The starting design is a 69-residue minibinder against a ketopantoate reductase C-terminal domain-containing protein from Actinomycetes.

Target sequence: MAAERVRPGHVVRRSPATMQVEAGEIGERFVELLSGGDLTARTTSDFRTASWRKMLTNLAPNPITALTLRRLDVLREPDVLELSKGVLAEAVEVARAEGARLTHDDAEQVLADYIEKFPPTNGTSMLYDRLAGLPTEHEHITGALVRAAQQHDIPVPLNKTLLTLMRALRPMQFPAV

Starting binder: MKYLNAQAEDSDDDRLLRYIVRKLRKVLKESKDKDPELYILAVISPPDHAHPKDYEIHVRGDKIYVYRN

Predicted starting complex, target first:
């Protein structure tokens, strides 16, 4: 987590993009080309694991905040935390079947970061899209997990339930606060 | 080369993606590999947007594909 601080007359901004680039001659040259600029990039020798680890960061917080219209502090409620753990446990099994080198410790760290490191008043991408009356990207997040699970014959009932609920949402018809 | 709704061109996401793709093309032009393939995970969070968006960029040969999520 990057530290943010403000001085009079200055604002320290977060990078507008962060990237993980598959290792290799082209990937390393690309990261070098971007060095010293505003964008943050690094190579990874295990893109499948990196990709699935990023998916874990989306799978519990996004649908849960979007469905409840709550901010990240909702993850601190014990029953919601237990749900989140189950959601990510299902995802770890699917990720491993897809060849990612993830463990349940990775899922625990993702949730710990959301509870301990991120401001509890932050929302998520899905929450903000829903509040803006925009479609949420549940098909590309939770839907992608459910499809991968089906290909591997892995049961993911919690994720399937979240997907069902997300699909049932209507666009918000009143301005959100 | 594919852009997300590139005709809008005023969005900060589109500007960042065009910049990323332009830099990637420069590296590809200088490369001796004539049939390259690689993936990039990009999380874009422009200053005037409240939330980050995930993109996957796939290079195959002389083509660059950009997928949201």
């Amino acid at each position: 987590m990057a530290a943010e601080r403000v001085r009079p007359g200055h604002v320290v901004r977060r990078s507008p993009a962060t990237m993980q680039v598959e290792a290799g001659e082209i990937g390393e040259r690309f990261v070098e080309l971007l060095s010293g600029g505003d964008l943050t990039a690094r190579t990874t020798s295990d893109f499948r694991t990196a990709s699935w680890r990023k998916m874990l960061t989306n799978l519990a917080p996004n649908p849960i905040t979007a469905l409840t219209l709550r901010r990240l502090d909702v993850l601190r409620e014990p029953d919601v935390l237990e749900l989140s753990k189950g959601v990510l446990a299902e995802a770890v099994e699917v990720a491993r079947a897809e060849g990612a080198r993830l463990t349940h410790d990775d899922a625990e760290q993702v949730l710990a970061d959301y509870i301990e490191k991120f401001p509890p008043t932050n929302g998520t991408s899905m929450l903000y899209d829903r509040l803006a009356g925009l479609p949420t990207e549940h098909e590309h997040i939770t839907g992608a997990l459910v499809r991968a699970a089906q290909q591997h014959d892995i049961p993911v009932p919690l994720n399937k339930t979240l997907l069902t609920l997300m699909r049932a949402l209507r666009p918000m018809q009143f301005p959100a606060v | 080369m594919k852009y997300l709704n590139a005709q809008a061109e005023d969005s900060d996401d589109d500007r960042l993606l065009r910049y990323i793709v332009r830099k990637l093309r420069k590296v590809l032009k200088e490369s001796k590999d004539k049939d390259p393939e690689l993936y990039i995970l990009a999380v874009i969070s422009p200053p005037d947007h409240a939330h980050p968006k995930d993109y996957e960029i796939h290079v195959r040969g002389d083509k660059i594909y950009v997928y949201r999520n």

All structures here are computer models, and every effect on binding is predicted from them, not measured.

The binder's first helix lies against a target helix, covering target Ile26, Phe30 and Leu33. Its first strand pairs with a target strand through backbone hydrogen bonds to target Thr18, Gln20 and Glu22. Farther along, binder His51 reaches target Tyr128, and binder Asp54 forms a salt bridge with target Lys54.

Each design mutates the best binder so far, called the parent. Residues belong to the binder unless marked as the target's.

## Design 1: Mid-helix

Problem: Val27 sits against target Ile26, Arg29, Phe30 and Leu33, and Leu28 against target Ile26. Does Val27→Ser/Leu28→Tyr damage binding?

Solution: It does; predicted binding suffers badly. No reliable pose emerges. Serine probably covers this greasy patch poorly, and tyrosine may crowd it.

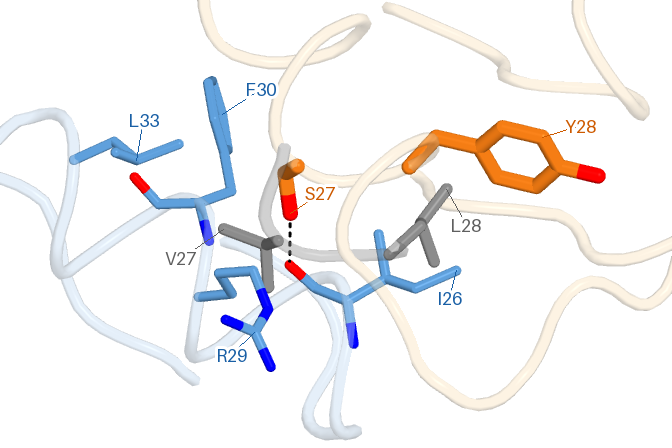
Val27→Ser/Leu28→Tyr, with old side chains gray, new ones orange, and target Ile26, Arg29, Phe30 and Leu33 blue. Each close-up shows one of several predicted models, with close polar atoms joined by dashes; only those that persist from model to model count as bonds in the text.

## Design 2: Along the helix face

Problem: Tyr19 touches target Leu39, Val27 meets the target helix, Glu30 pairs with target Arg29, and Pro47 has no lasting contact. Does binding survive Tyr19→Val/Val27→Leu/Glu30→Ile/Pro47→Arg intact?

Solution: No, it is predicted to weaken sharply. The binder shifts, Val19 only grazes target Leu39, and Leu27 misses target Leu33. Ile30 cannot form the salt bridge, which may compound the lost packing.

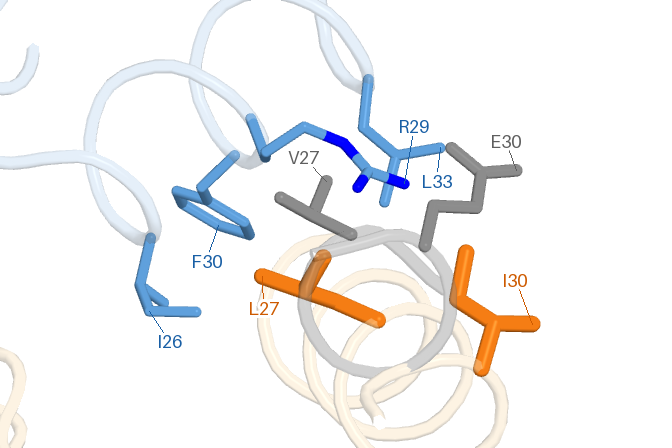
Val27→Leu/Glu30→Ile beside target Ile26, Arg29, Phe30 and Leu33.

## Design 3: Helix, strands and loop

Problem: Ile20 rests on target Met19, Ile44 grazes target Pro16 and Ala17, His51 meets target Tyr128 and Asp129, and Asp54 engages target Lys54 and Asn58. Is there any benefit from Ile20→Pro/Ile44→Lys/His51→Tyr/Asp54→Glu?

Solution: None. The set is a large predicted liability, and the binder cannot be placed with confidence. Proline disrupts helices, making Pro20 the likeliest of four suspects.

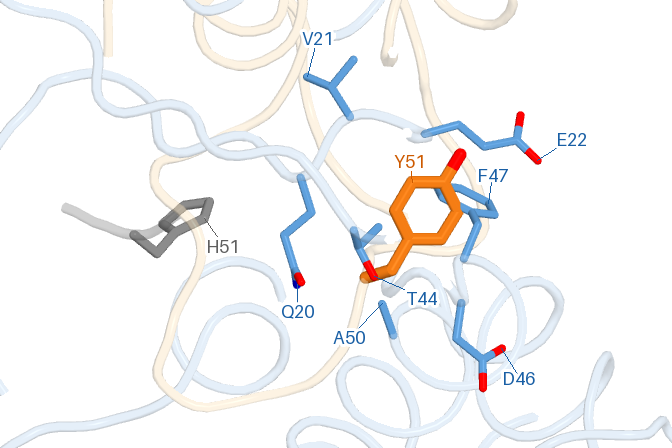
His51→Tyr, overlaid on the parent's pose, with target Gln20, Glu22 and Phe47.

## Design 4: Two loop neighbours

Problem: Ala50 brushes target Tyr128, while His51 lies against target Ser125 and Tyr128 and hydrogen-bonds to target Asp129. Does Ala50→Asp/His51→Tyr harm binding?

Solution: It doesn't; predicted binding is about the same, and the parent stays. Tyr51 keeps contact with target Tyr128, and Asp50 skims target Asn122. The lost hydrogen bond appears dispensable.

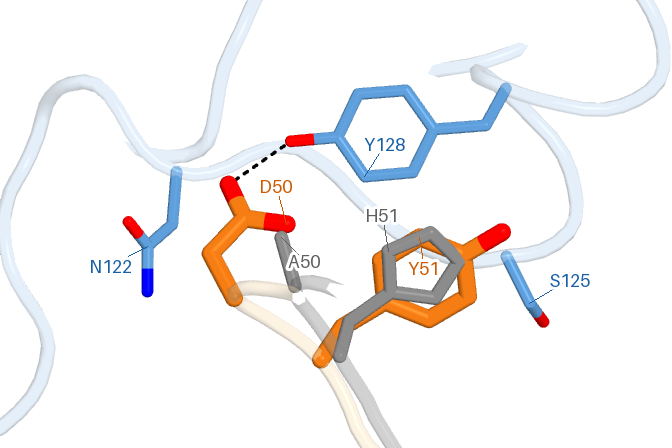
Ala50→Asp/His51→Tyr near target Asn122, Ser125 and Tyr128, with the parent overlaid on the new pose.

## Design 5: Chain start and first strand

Problem: Lys2 makes no steady contact. Tyr39 bonds to target Glu22 through its backbone and leans on target Phe47. Does binding come through Lys2→Arg/Tyr39→Asn intact?

Solution: Yes, and it is predicted to improve, so this becomes the parent. Asn39 keeps those contacts and adds a side-chain hydrogen bond to target Glu22, a plausible source of the gain since Arg2 stays off the interface. Elsewhere, Glu56 gains a hydrogen bond to target Ser51, and His51 trades target Tyr128 for target Thr124.

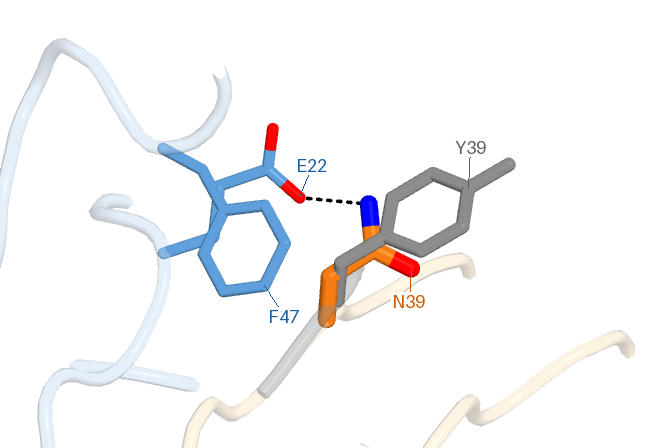
Tyr39→Asn beside target Glu22 and Phe47.

## Design 6: Around the strand's middle

Problem: Lys23 touches target Leu33 and Leu34, and Leu41 touches target Phe47, Ala50 and Lys54. Ala42 grazes target Met19, and Glu56 bonds to target Ser51. Does Lys23→Arg/Leu41→Ile/Ala42→Val/Glu56→His bring any benefit?

Solution: No, predicted binding is worse. Arg23 keeps its partners and Val42 settles on target Met19, but Ile41 exchanges target Ala50 and Lys54 for target Ser51, and His56 loses the hydrogen bond. Those losses may outweigh the new packing.

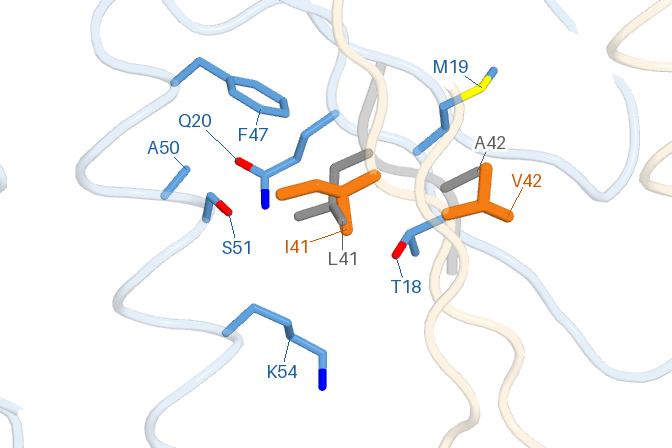
Leu41→Ile/Ala42→Val among target Met19, Phe47, Ser51 and Lys54.

## Design 7: First strand and tail

Problem: Asn39 bonds to target Glu22, and Ile40 nestles among target Met19, Val21 and Phe30. Ile44 skims target Pro16 and Ala17, and Asn69 skims target Glu137. Does Asn39→Phe/Ile40→Ala/Ile44→Val/Asn69→Gln damage binding?

Solution: It does; modelled binding falls steeply. Phe39 lacks the side-chain hydrogen bond, and Ala40 no longer reaches target Phe30. Both probably matter more than the other two positions, whose contacts remain faint.

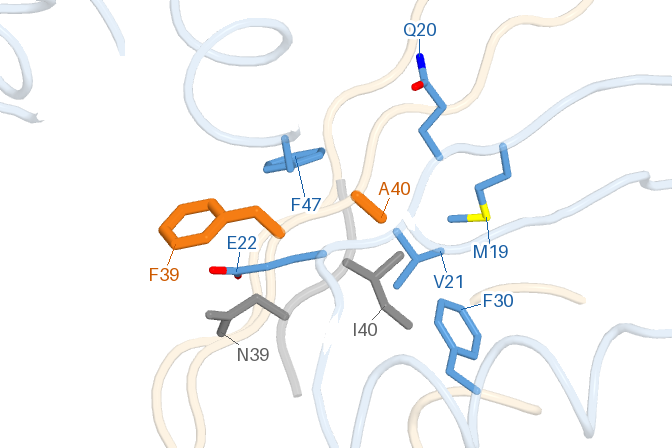
Asn39→Phe/Ile40→Ala with target Met19, Val21, Glu22 and Phe30.

## Design 8: Polar substitutions

Problem: Tyr19 covers target Leu39, Leu28 covers target Ile26, Asn39 bonds to target Glu22, and Ile44 brushes target Ala17. Does binding survive Tyr19→Asn/Leu28→His/Asn39→Asp/Ile44→Asn?

Solution: No, it weakens greatly in the prediction, with no dependable pose. Asp39 would put a negative charge beside target Glu22, and the other mutations remove hydrophobic surface, so several causes are plausible.

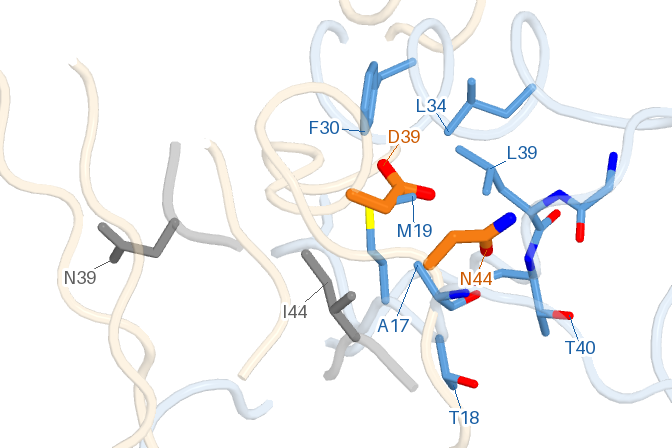
Asn39→Asp/Ile44→Asn, overlaid on the parent's pose, with target Ala17, Met19, Phe30 and Leu39.

## Design 9: A glycine and an isoleucine

Problem: Ser31 touches target Ile26. Val43 pairs its backbone with target Thr18 and rests on target Lys54. Is anything gained from Ser31→Gly/Val43→Ile?

Solution: Nothing; the pair is a major predicted liability. The binder moves, Ile43 pairs with target Gln20 instead, and Asn39 loses its backbone pairing with target Glu22. The strand seems to slip out of register, perhaps through added bulk at 43 or a helix loosened by glycine.

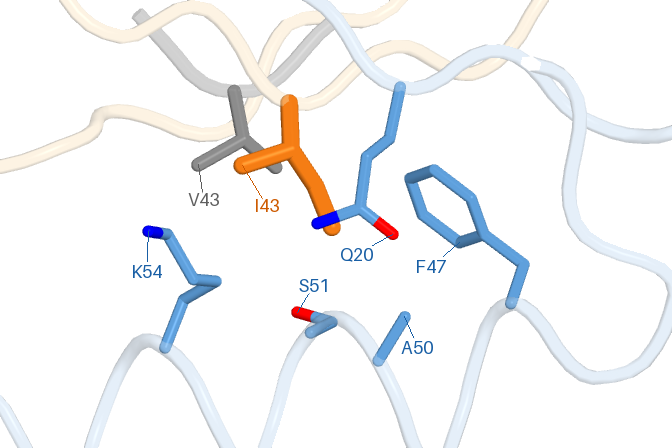
Val43→Ile near target Gln20, Phe47 and Lys54, with the parent overlaid on the new pose.

## Design 10: Aromatics in the loop

Problem: Ser45 makes a backbone bond to target Pro16. His51 now touches target Leu72, Tyr114 and Thr124 and bonds to the backbone of target Gly123. Does Ser45→Phe/His51→Tyr hurt binding?

Solution: It doesn't; predicted binding holds about level, and the parent is kept. Phe45 retains the backbone bond and lies against target Pro16, while Tyr51 meets target Ser125 and Tyr128 and bonds to target Asp129. The loop seems to swap contacts of similar worth.

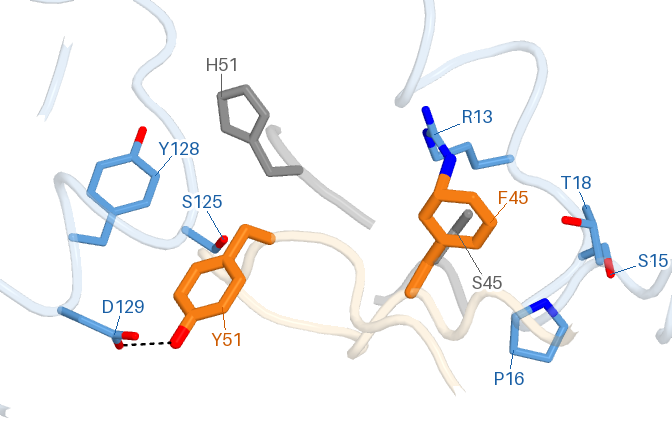
Ser45→Phe/His51→Tyr with target Pro16, Ser125, Tyr128 and Asp129.

## Design 11: A charge and a large ring

Problem: Leu28 contacts target Ile26, and Val43 contacts target Thr18 and Lys54. Does binding withstand Leu28→Asp/Val43→Trp?

Solution: No, it is predicted to be far weaker. Asp28 lets go of the target, and although Trp43 keeps its partners and adds target Gln20, the binder shifts. A charge probably suits target Ile26 poorly, and tryptophan may force the movement.

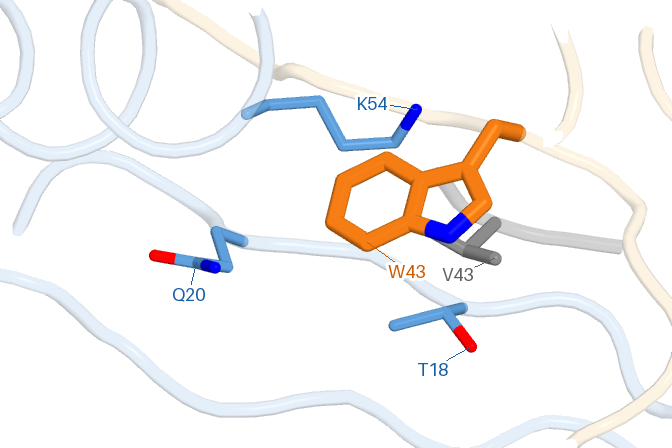
Val43→Trp beside target Thr18, Gln20 and Lys54.

## Design 12: Two helix leucines

Problem: Leu24 sits on target Phe30 and Leu28 on target Ile26. Is there any benefit from Leu24→Met/Leu28→Phe?

Solution: None; computed binding is much worse. Both new residues keep their partners, so local contacts don't explain the drop. Elsewhere, Lys23 loses target Leu33 and Asn39 loses one backbone bond to target Glu22, hinting that side-chain shape here affects the wider fit.

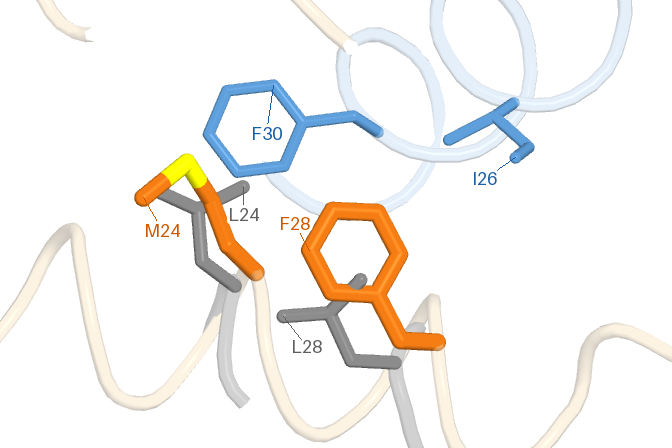
Leu24→Met/Leu28→Phe against target Ile26 and Phe30.

## Design 13: A threonine and a tyrosine

Problem: Leu28 rests on target Ile26, and the Asn39 side chain bonds to target Glu22. Does Leu28→Thr/Asn39→Tyr damage binding?

Solution: It does; predicted binding suffers heavily. Thr28 makes no lasting contact, and Tyr39 keeps the backbone bonds but not the side-chain one. Undoing the strand mutation of Design 5 likely explains part of the loss, and the shorter side chain at 28 may add to it.

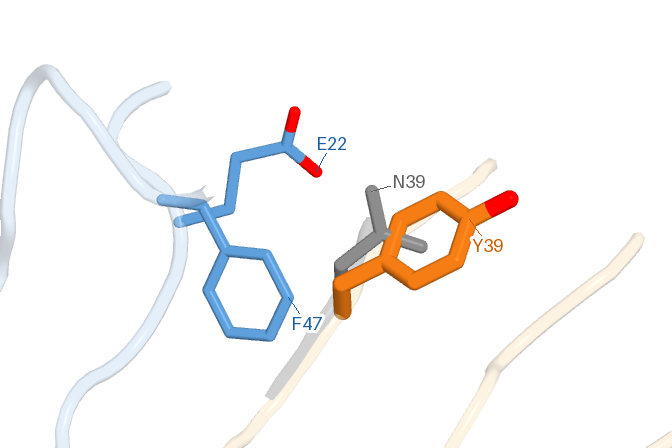
Asn39→Tyr beside target Glu22 and Phe47.

## Design 14: Helix, strand ends and tail

Problem: Leu28 touches target Ile26, and Leu38 fits against target Val21, Glu22 and Gly27. Ile44 grazes target Ala17, and Asn69 grazes target Glu137. Does binding survive Leu28→Ala/Leu38→Tyr/Ile44→Thr/Asn69→Leu intact?

Solution: No, modelled binding weakens severely. Ala28 loses contact, Tyr38 lies on target Val21 and Ile26, and Ser45 loses its backbone bond to target Pro16. Alanine may be too short for its site and tyrosine too large for the space by target Gly27.

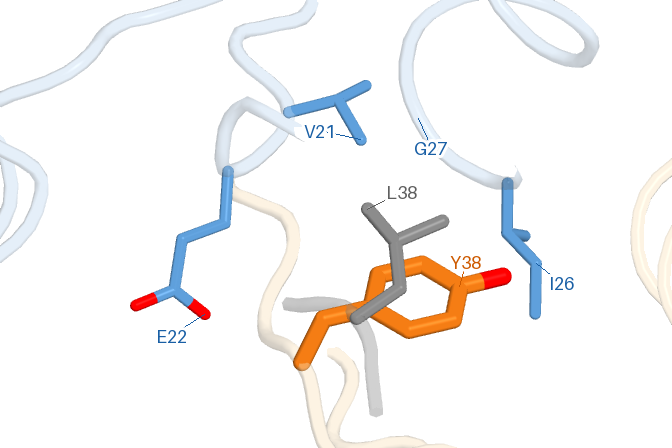
Leu38→Tyr among target Val21, Glu22, Ile26 and Gly27.

## Design 15: Both ends of the pairing

Problem: Asn39 and Ser45 make backbone bonds to target Glu22 and Pro16, respectively. Does Asn39→Ala/Ser45→Asn offer any benefit?

Solution: No, it carries a large predicted cost. The binder moves, both positions lose their bonds, and Ile40 leaves target Met19. Side chains apparently help hold the backbone where it can pair.

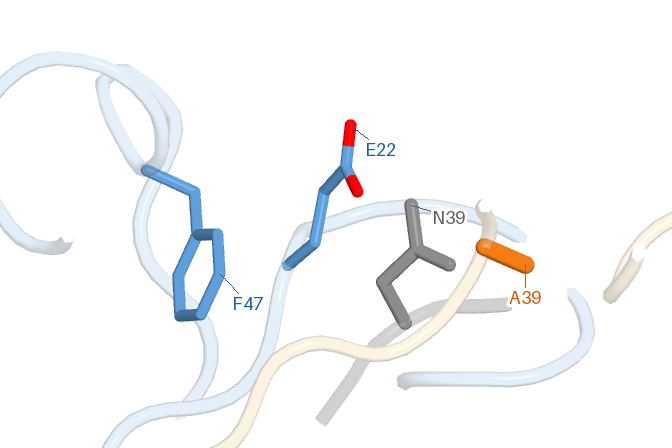
Asn39→Ala near target Glu22 and Phe47.

## Design 16: Facing the target helix

Problem: Val27 contacts target Arg29, Phe30 and Leu33, while Leu38 contacts target Val21, Glu22 and Gly27. Does Val27→Ile/Leu38→Glu impair binding?

Solution: It does; predicted binding drops steeply, and no trustworthy pose remains. Glu38 would bring a charge into a largely nonpolar site, probably at a high price, though the larger Ile27 may also contribute.

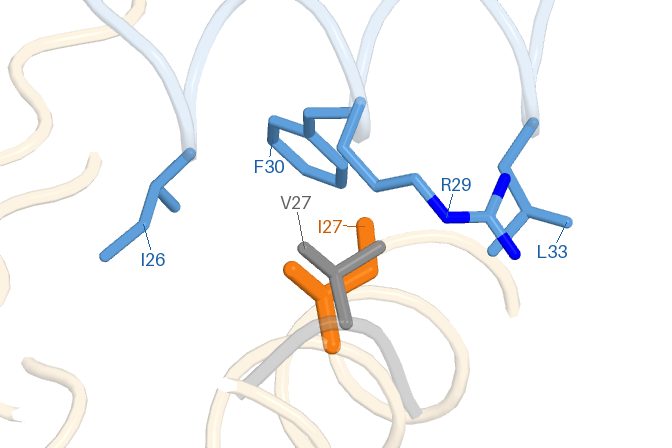
Val27→Ile with target Ile26, Arg29, Phe30 and Leu33.

## Design 17: One larger, one smaller

Problem: Leu28 meets target Ile26, and Ile40 meets target Met19, Val21 and Phe30. Does binding hold up under Leu28→Phe/Ile40→Ser?

Solution: No, it is predicted to weaken greatly, and the binder's placement is uncertain. Serine, like alanine earlier, probably underfills the hydrophobic site at 40. Phe28 also appears in Design 12 and may share the blame.

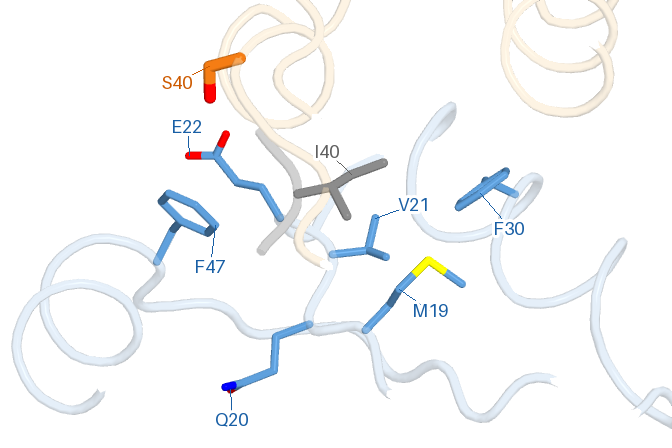
Ile40→Ser, overlaid on the parent's pose, with target Met19, Val21 and Phe30.

## Design 18: Loops and second strand

Problem: Lys32 and His58 have no steady target contact. Ala50 touches target Asn122, and His51 contacts target Leu72, Tyr114, Gly123 and Thr124. Is there any benefit from Lys32→Gly/Ala50→Asp/His51→Tyr/His58→Lys?

Solution: Yes, a predicted benefit, and all four mutations are kept. Tyr51 lies along target Thr124, Ser125 and Tyr128, while the other three make no lasting contact. The contacts don't clearly explain the gain. Ala50→Asp/His51→Tyr is neutral in Design 4, so Gly32, Lys58 or the different parent may matter indirectly.

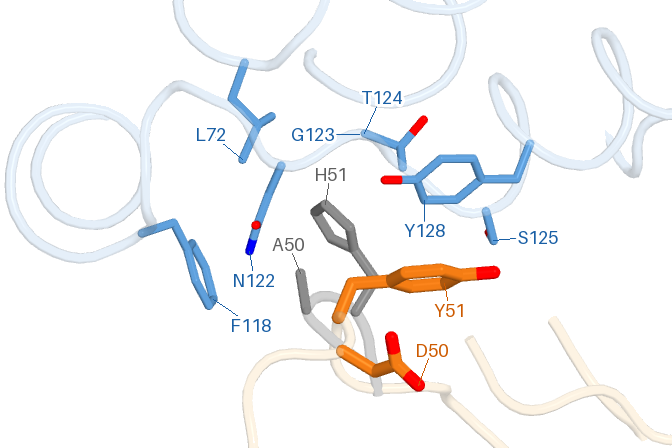
Ala50→Asp/His51→Tyr near target Asn122, Thr124, Ser125 and Tyr128, with the parent overlaid on the new pose.

## What the predictions favor

Design 18 is the best overall. It carries Lys2→Arg/Lys32→Gly/Tyr39→Asn/Ala50→Asp/His51→Tyr/His58→Lys and is predicted to bind better than the start, with a confidently modelled interface.

Final binder: MRYLNAQAEDSDDDRLLRYIVRKLRKVLKESGDKDPELNILAVISPPDHDYPKDYEIKVRGDKIYVYRN

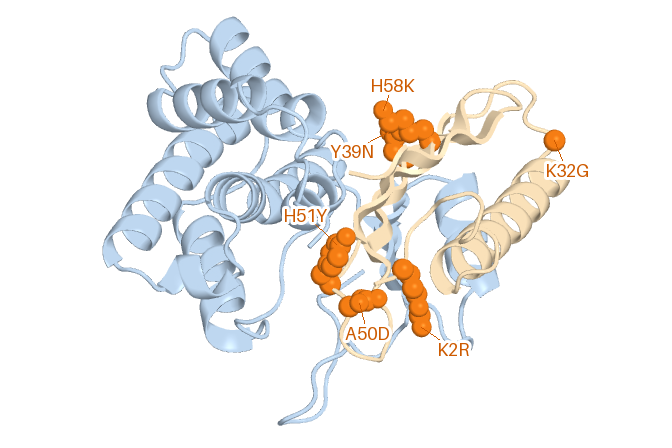
The final complex, with the target pale blue, the binder pale orange, and side chains that differ from the start as orange spheres.

The predictions favor a binder strand held in register, with positions 39, 41 and 43 pairing to target Glu22, Gln20 and Thr18. At 39 they prefer asparagine, which can donate a side-chain hydrogen bond to the target glutamate. Around it, Leu38, Ile40, Leu41 and Val43 supply aliphatic packing.

On the helix, they favor Ile20, Leu24, Val27 and Leu28 over the hydrophobic patch of target Met19, Ile26, Phe30 and Leu33. Every design that alters 27, 28, 38, 40 or 43 fares far worse, although none of these mutations is tested alone. Two salt bridges flank this core, from Glu30 to target Arg29 and from Asp54 to target Lys54.

There is more freedom in the loop, where 45 accepts phenylalanine, 50 aspartate and 51 tyrosine, and at positions off the interface. The predictions argue against proline in the helix, polar or charged residues on the hydrophobic face, and resizing the side chains that already fit there.